Tuning a helical minibinder against an endostatin domain-containing protein

The binder covers a surface made mostly of loops, with a few strand residues alongside, where charged and polar side chains mix with hydrophobic ones. The target is a collagenase NC10/endostatin domain-containing protein from Acanthomorphata, possibly a single domain of it, and the binder is a 94-residue helical design. All structures and outcomes here come from computational predictions assessed at the interface, not from measurements.

Target sequence: LSQGPKGDSVLGPAGLPGVPGPPGAPGFGRPGPVGPPGPPGPPGPPLDSSPLKLTLVALNQPHSGDMMGLDVADRMCYEQAKAMGLAPNYRAFISSHKQDLVHVVYPGFRETLPVTNLRGDVMFQNWRSIFSGNGGSFSPRIPIYSFDGRDVLLDPFWPKKSIWHGSTSRGLRMVDKHCETWRADDLSVTGQSSSLTSGLLLGQQTRSCSNEYIVLCIETHKNL

Starting binder: GADAVYREIGRLFELMFVQYMKLQAAVARGDRRAARKALRAFRKLLKRLRRYVKKYRKYAGQSPYKAAKWRDADRKLRKVERLFRRLEREVRRL

Computed backbone of the complex, before any changes:
């Protein structure tokens, strides 16, 4: 079965979705009060239209270093986007032993599209700017939302306000700091992470893979 | 409440990681005294961790979410208990 996030899509990217009121997350989420759904954003034009942005969104649960590997992390991004009615071409914002984070987005979109949160607030002028070596600095006043609409910086469902990324400040893979290919949560195994409260996506904190951190996903529009 | 106990479990894992790194650095340089100090600190934190995982178990019946969090914490506690026994052997051989 080849229904992963890299499957062919004939539909053009959707326009900015209206953020629905958060649904209760299944299983591991603390349900918030159900708000009424926000109005859906209009559908995007057909496939032949150009994308307008790359959206950065958090997975709906925190994860240890054991994500069951990069393919499963990517699949979680795909499935959670699909569940919210988004175009599902999202991939995990991590490097692995086989993949540099900086190269996850199609080359034609790396310099031309802003990176936004789910509500359209601009976090970076473009993808490449995240990896300039300054740690991926962004305004910490801009919220980062999970697919189900929760602000991960405020919601106690994520008690630790760090992300896993496994990358140098330039978005390149590291030899050892990827939680054994994102398959280990042992105290003694390490991954590279960043504190979001410091306003950096690519801060350089080596931490135990036992930590349950935020995992981000990036909209790619096209698969490589 | 349940959230505060779970936060303390996470904090204890972080503190234990700090002692693990100090211990490994001490072993690498042959510093027996520093290695023993880090091992004792790790042991104290592990004792507290056992207590807090037991506390959190009391909330596990409240939801499938909390049950899963307790099972995960308990599994990680078992791994850390095995790690501690390995660290004891490393320090003894030093």
């Amino acid at each position: 079965l080849s229904q992963g996030p890299k499957g062919d899509s004939v539909l053009g990217p959707a326009g900015l979705p209206g953020v629905p009121g958060p649904p209760g997350a299944p299983g591991f989420g603390r349900p918030g009060p159900v708000g009424p759904p926000g109005p859906p954003g209009p559908p995007g034009p057909p496939l032949d239209s150009s994308p307008l942005k790359l959206t950065l969104v958090a997975l709906n649960q925190p994860h240890s270093g054991d994500m069951m590997g990069l393919d499963v992390a990517d699949r979680m991004c795909y499935e959670q986007a699909k569940a919210m009615g988004l175009a599902p071409n999202y991939r995990a914002f991590i490097s692995s032993h086989k993949q540099d984070l900086v190269h996850v987005v199609y080359p034609g979109f790396r310099e031309t599209l802003p990176v936004t949160n789910l509500r359209g607030d601009v976090m970076f002028q473009n993808w490449r700017s995240i990896f300039s070596g300054n740690g991926g600095s962004f305004s910490p006043r801009i919220p980062i939302y999970s697919f189900d609409g929760r602000d991960v910086l405020l919601d106690p469902f994520w008690p630790k306000k760090s992300i896993w990324h496994g990358s140098t400040s330039r978005g390149l893979r590291m030899v050892d700091k990827h939680c054994e290919t994102w398959r280990a949560d042992d105290l003694s195994v390490t991954g590279q992470s960043s504190s979001l409260t410091s306003g950096l996506l690519l801060g350089q904190q080596t931490r135990s893979c036992s930590n349950e951190y935020i995992v981000l996903c990036i909209e790619t529009h096209k698969n490589l | 409440g349940a959230d505060a106990v779970y936060r303390e479990i996470g904090r204890l894992f972080e503190l234990m990681f700090v002692q693990y790194m100090k211990l490994q650095a001490a072993v690498a340089r042959g510093d027996r005294r520093a290695a023993r100090k880090a091992l004792r600190a790790f042991r104290k934190l592990l004792k507290r961790l056992r207590r807090y995982v037991k506390k959190y178990r009391k909330y596990a019946g409240q939801s499938p979410y909390k049950a899963a969090k307790w099972r995960d914490a308990d599994r990680k506690l078992r791994k850390v208990e095995r790690l501690f026994r390995r660290l004891e052997r490393e320090v003894r051989r030093l």

Step 1 is R86Y in binder helix 3, where the arginine only grazes target S188. The variant ranks far below the start, which remains the working design. No reliable binding arrangement is predicted, and so faint a contact does not explain why.

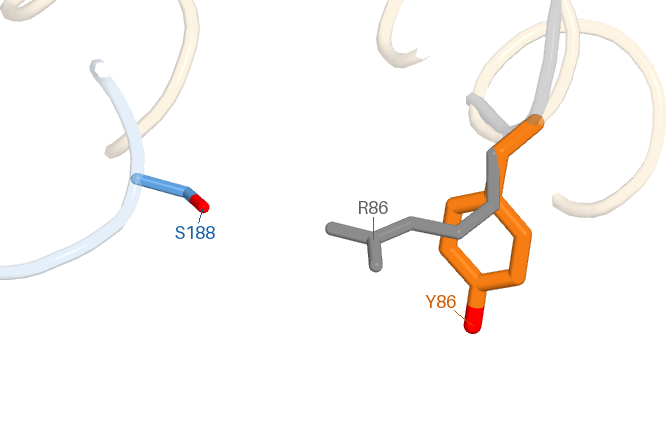
R86Y near target S188, overlaid on the earlier pose, with the old side chain gray, the new one orange and target residues blue. Throughout, dashed lines are the polar contacts of just the one model drawn; the text goes by what most predictions agree on, which may be fewer bonds.

Step 2, Y65S, replaces a helix 3 tyrosine that rests against target F157. It is computed to be strongly unfavorable. The binder can no longer be placed with confidence, perhaps because serine is too small to stand in for a ring against phenylalanine.

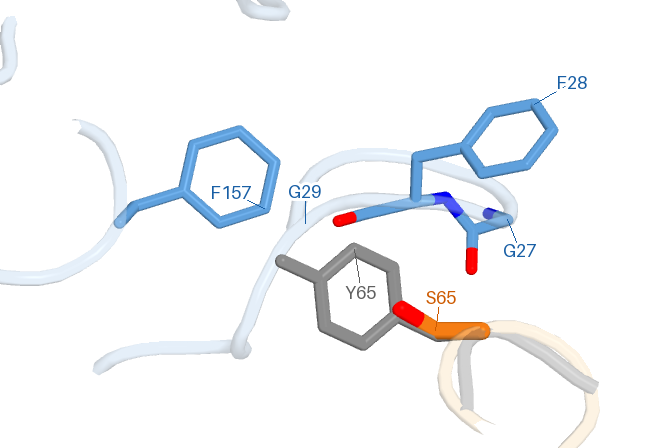
Y65S overlaid on the earlier pose, with target F28 and F157.

Step 3 tries M16H in helix 1, where methionine just brushes target L187. This scores far below the working design and yields no dependable pose. A more polar, less flexible side chain may fit poorly beside the leucine, though the contacts offer little evidence.

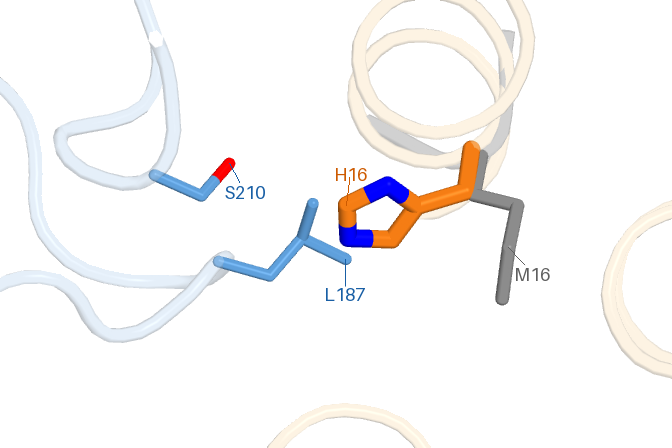
M16H overlaid on the earlier pose, near target L187 and S210.

Step 4 returns to the arginine at the edge of target S188 with R86T. It ranks much lower, with the binder's placement uncertain. Since both a large and a small neutral residue fare badly, arginine's charge or helix-forming tendency may matter.

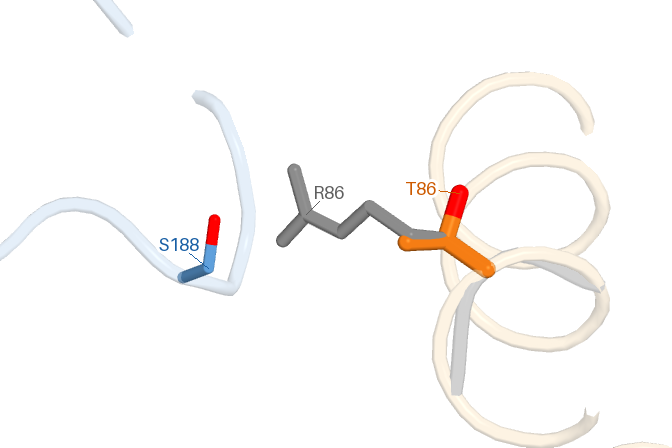
R86T overlaid on the earlier pose, beside target S188.

In step 5, F13L changes a helix 1 phenylalanine that lies against target L187. The replacement is computed to be favorable and enters the working design. Leucine keeps that contact, and binder Y6 now leans on target E212 as well as hydrogen bonding to it. A smaller hydrophobic group may let the helix settle more comfortably.

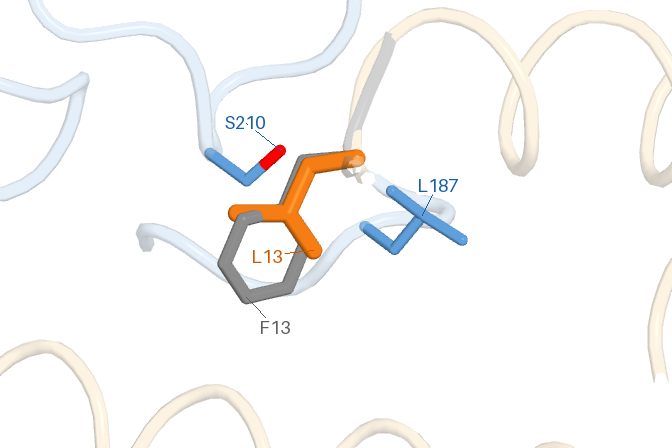
F13L with target L187 and S210, the old binder overlaid on the new pose.

Step 6 is R75S, at a helix 3 arginine that forms a salt bridge with target D185. It is expected to hurt badly, and no convincing complex emerges. Serine has neither the charge nor the reach to pair with the aspartate in the same way, which probably accounts for the loss.

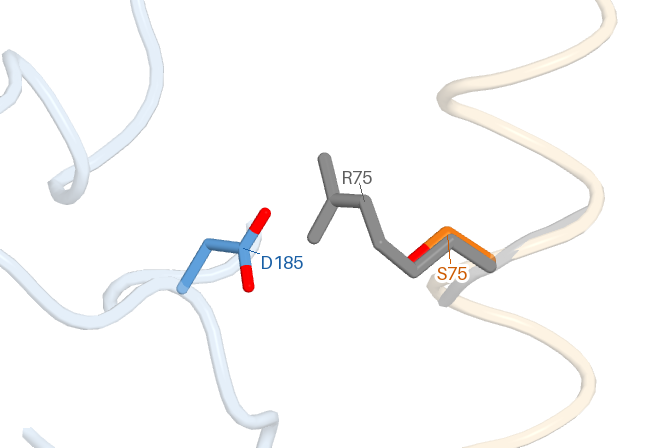
R75S overlaid on the earlier pose, next to target D185.

Step 7, Y65I, puts a branched hydrophobic residue in place of the tyrosine touching target F157. The variant scores far lower and has no well-defined pose. Taken with the serine result, this suggests that hydrophobicity alone is insufficient and that the flat ring matters.

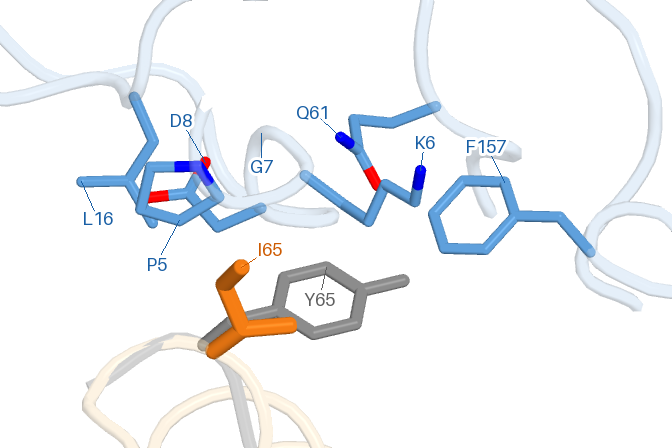
Y65I overlaid on the earlier pose, among target residues including Q61 and F157.

Step 8 makes F17W in helix 1, where phenylalanine nestles among target L187, T190, R207 and S208. The result is strongly unfavorable in the computation, which cannot settle the binder's position. The larger indole may not fit a space bounded by both loop and strand residues.

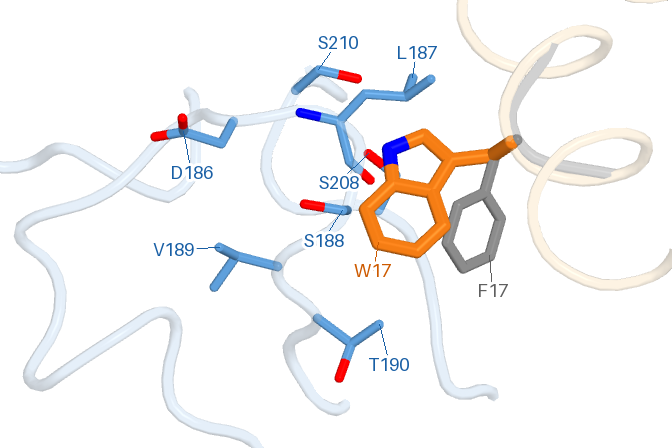
F17W overlaid on the earlier pose, with target residues including L187, T190 and S208.

Step 9 is F42M, at the helix 2 phenylalanine that meets target L187. It ranks far beneath the working design, without a trustworthy pose. Flexible methionine may fail to reproduce the ring's shape against the leucine or between the binder's helices.

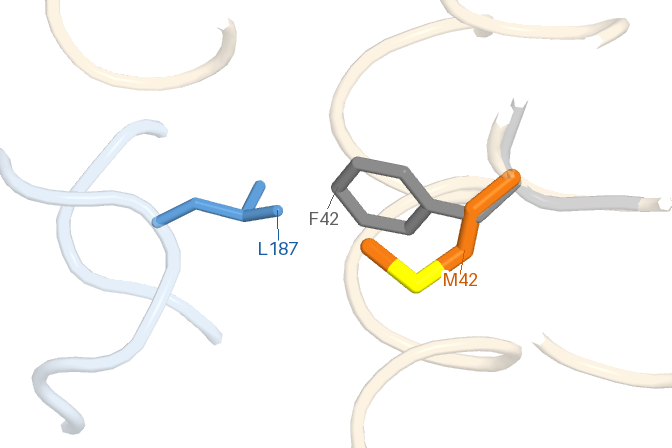
F42M overlaid on the earlier pose, beside target L187.

Step 10, D72S, alters a helix 3 aspartate lying close to the likewise negative target E212. It scores above the working design and is carried forward with F13L. Serine makes only glancing contact with target D185 and E212, while binder F17 loses touch with target R207. Relief of charge repulsion is the likely benefit.

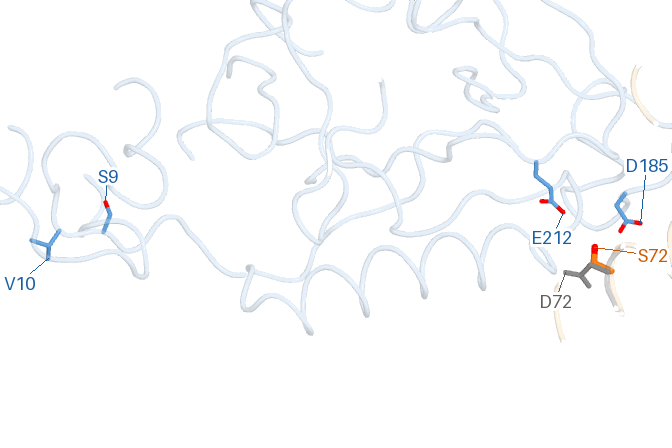
D72S with target residues including D185 and E212.

In step 11, F42Y adds a hydroxyl to the ring that sits against target L187. This is expected to hurt considerably. No reliable pose remains, possibly because a polar group is costly in hydrophobic surroundings. Together with methionine, it suggests a close fit for phenylalanine.

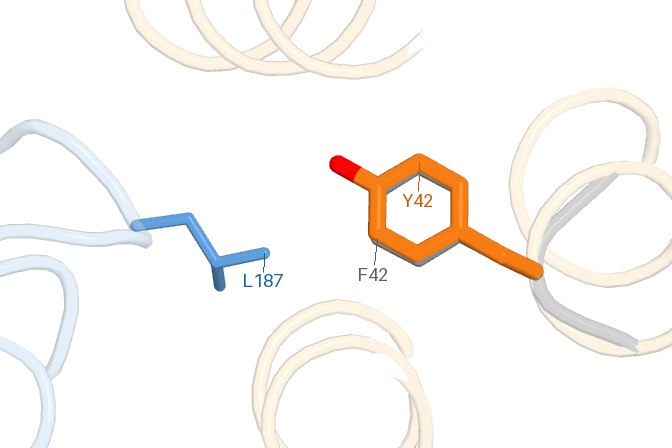
F42Y overlaid on the earlier pose, beside target L187.

Step 12 tries Y65S in the updated working design, where the tyrosine contacts target Q61 as well as F157. It ranks lower, though less drastically than before. This time the binder can be placed, but serine makes no consistent target contact, supporting the idea that the ring supplies useful packing.

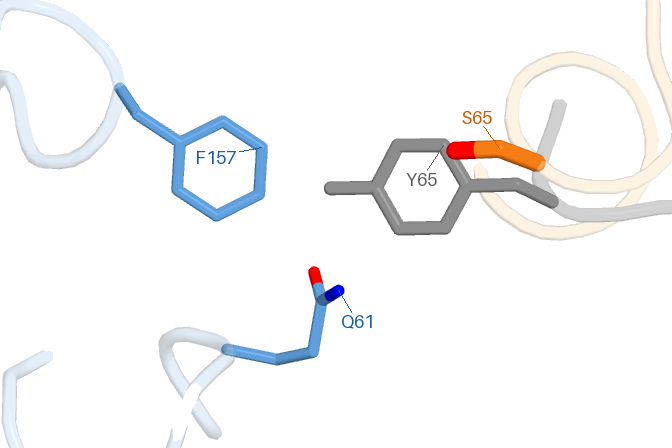
Y65S with target Q61 and F157.

Step 13 is Y6E, at the helix 1 tyrosine that hydrogen bonds to and rests on target E212. It is computed to be unfavorable. The glutamate puts negative charge beside target E212. Binder K69 gains a salt bridge to that residue and binder F17 regains target R207, but repulsion and the lost tyrosine contacts apparently outweigh both.

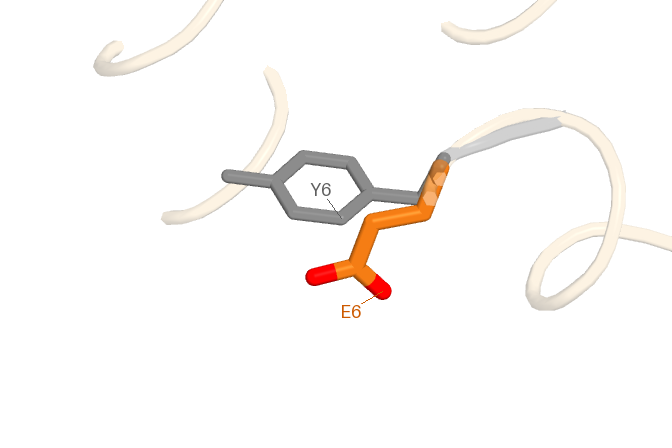
Y6E, the old binder overlaid on the new pose, with no target residue near enough to draw.

Step 14, K76R, swaps a helix 3 lysine that touches target D185 and S210, hydrogen bonds to the S210 backbone and forms a salt bridge with target E212. It scores about level, so the working design keeps lysine. Arginine preserves those interactions and adds packing against target E212, and binder F17 again reaches target R207. Either long, positive side chain seems able to do the job.

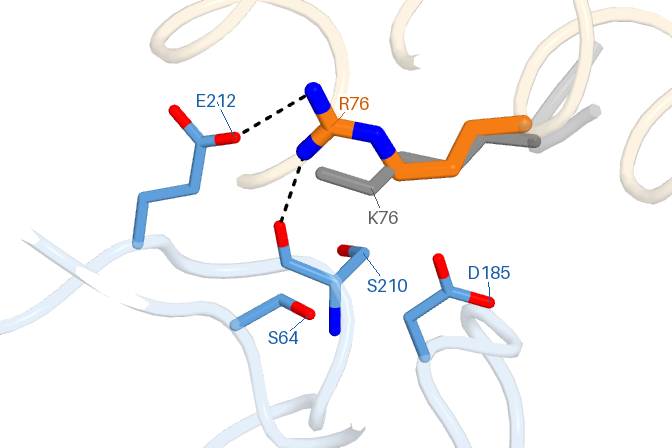
K76R with target S64, D185, S210 and E212.

Step 15 makes R7N in helix 1, where arginine lies against target P159. The variant ranks higher and becomes the working design. Asparagine touches the same proline, so the contacts leave the gain unexplained, although they suggest that a long, charged side chain is unnecessary here.

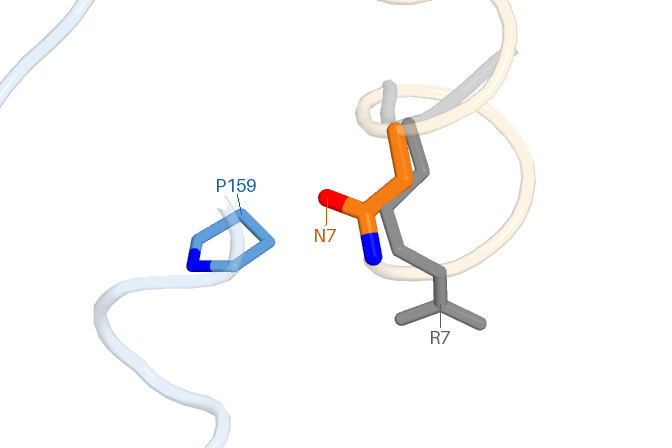
R7N beside target P159.

The best design is F13L+D72S+R7N, which ranks far above the start and has a confidently predicted interface.

Final binder: GADAVYNEIGRLLELMFVQYMKLQAAVARGDRRAARKALRAFRKLLKRLRRYVKKYRKYAGQSPYKAAKWRSADRKLRKVERLFRRLEREVRRL

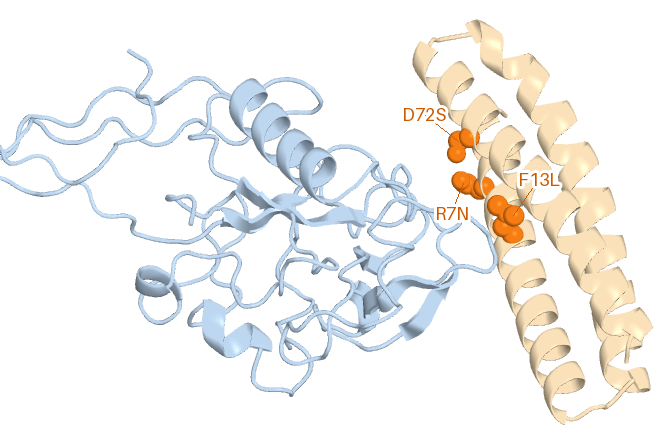
The final complex, with the target pale blue, the binder pale orange and the side chains changed by F13L+D72S+R7N as orange spheres.

The predictions favor a binder that surrounds target L187 with well-fitted hydrophobic side chains, here L13, F17, F42, V80 and L83. Leucine is preferred to phenylalanine at binder position 13, while phenylalanine beats the alternatives tried at 17 and 42. They also favor positive partners for the target's acidic loops: binder R75 and K79 at target D185, K79 also at target D186, and lysine or arginine at binder position 76 for target E212. Binder E14 pairs with target K160, although it, like K79, V80 and L83, is never varied.

Elsewhere on the binder, the predictions favor tyrosines at 6 and 65, asparagine at 7, and leaving M16 and R86 alone despite their light contacts. They disfavor negative charge near target E212, removing the ring beside target F157, and adding bulk or polarity around target L187.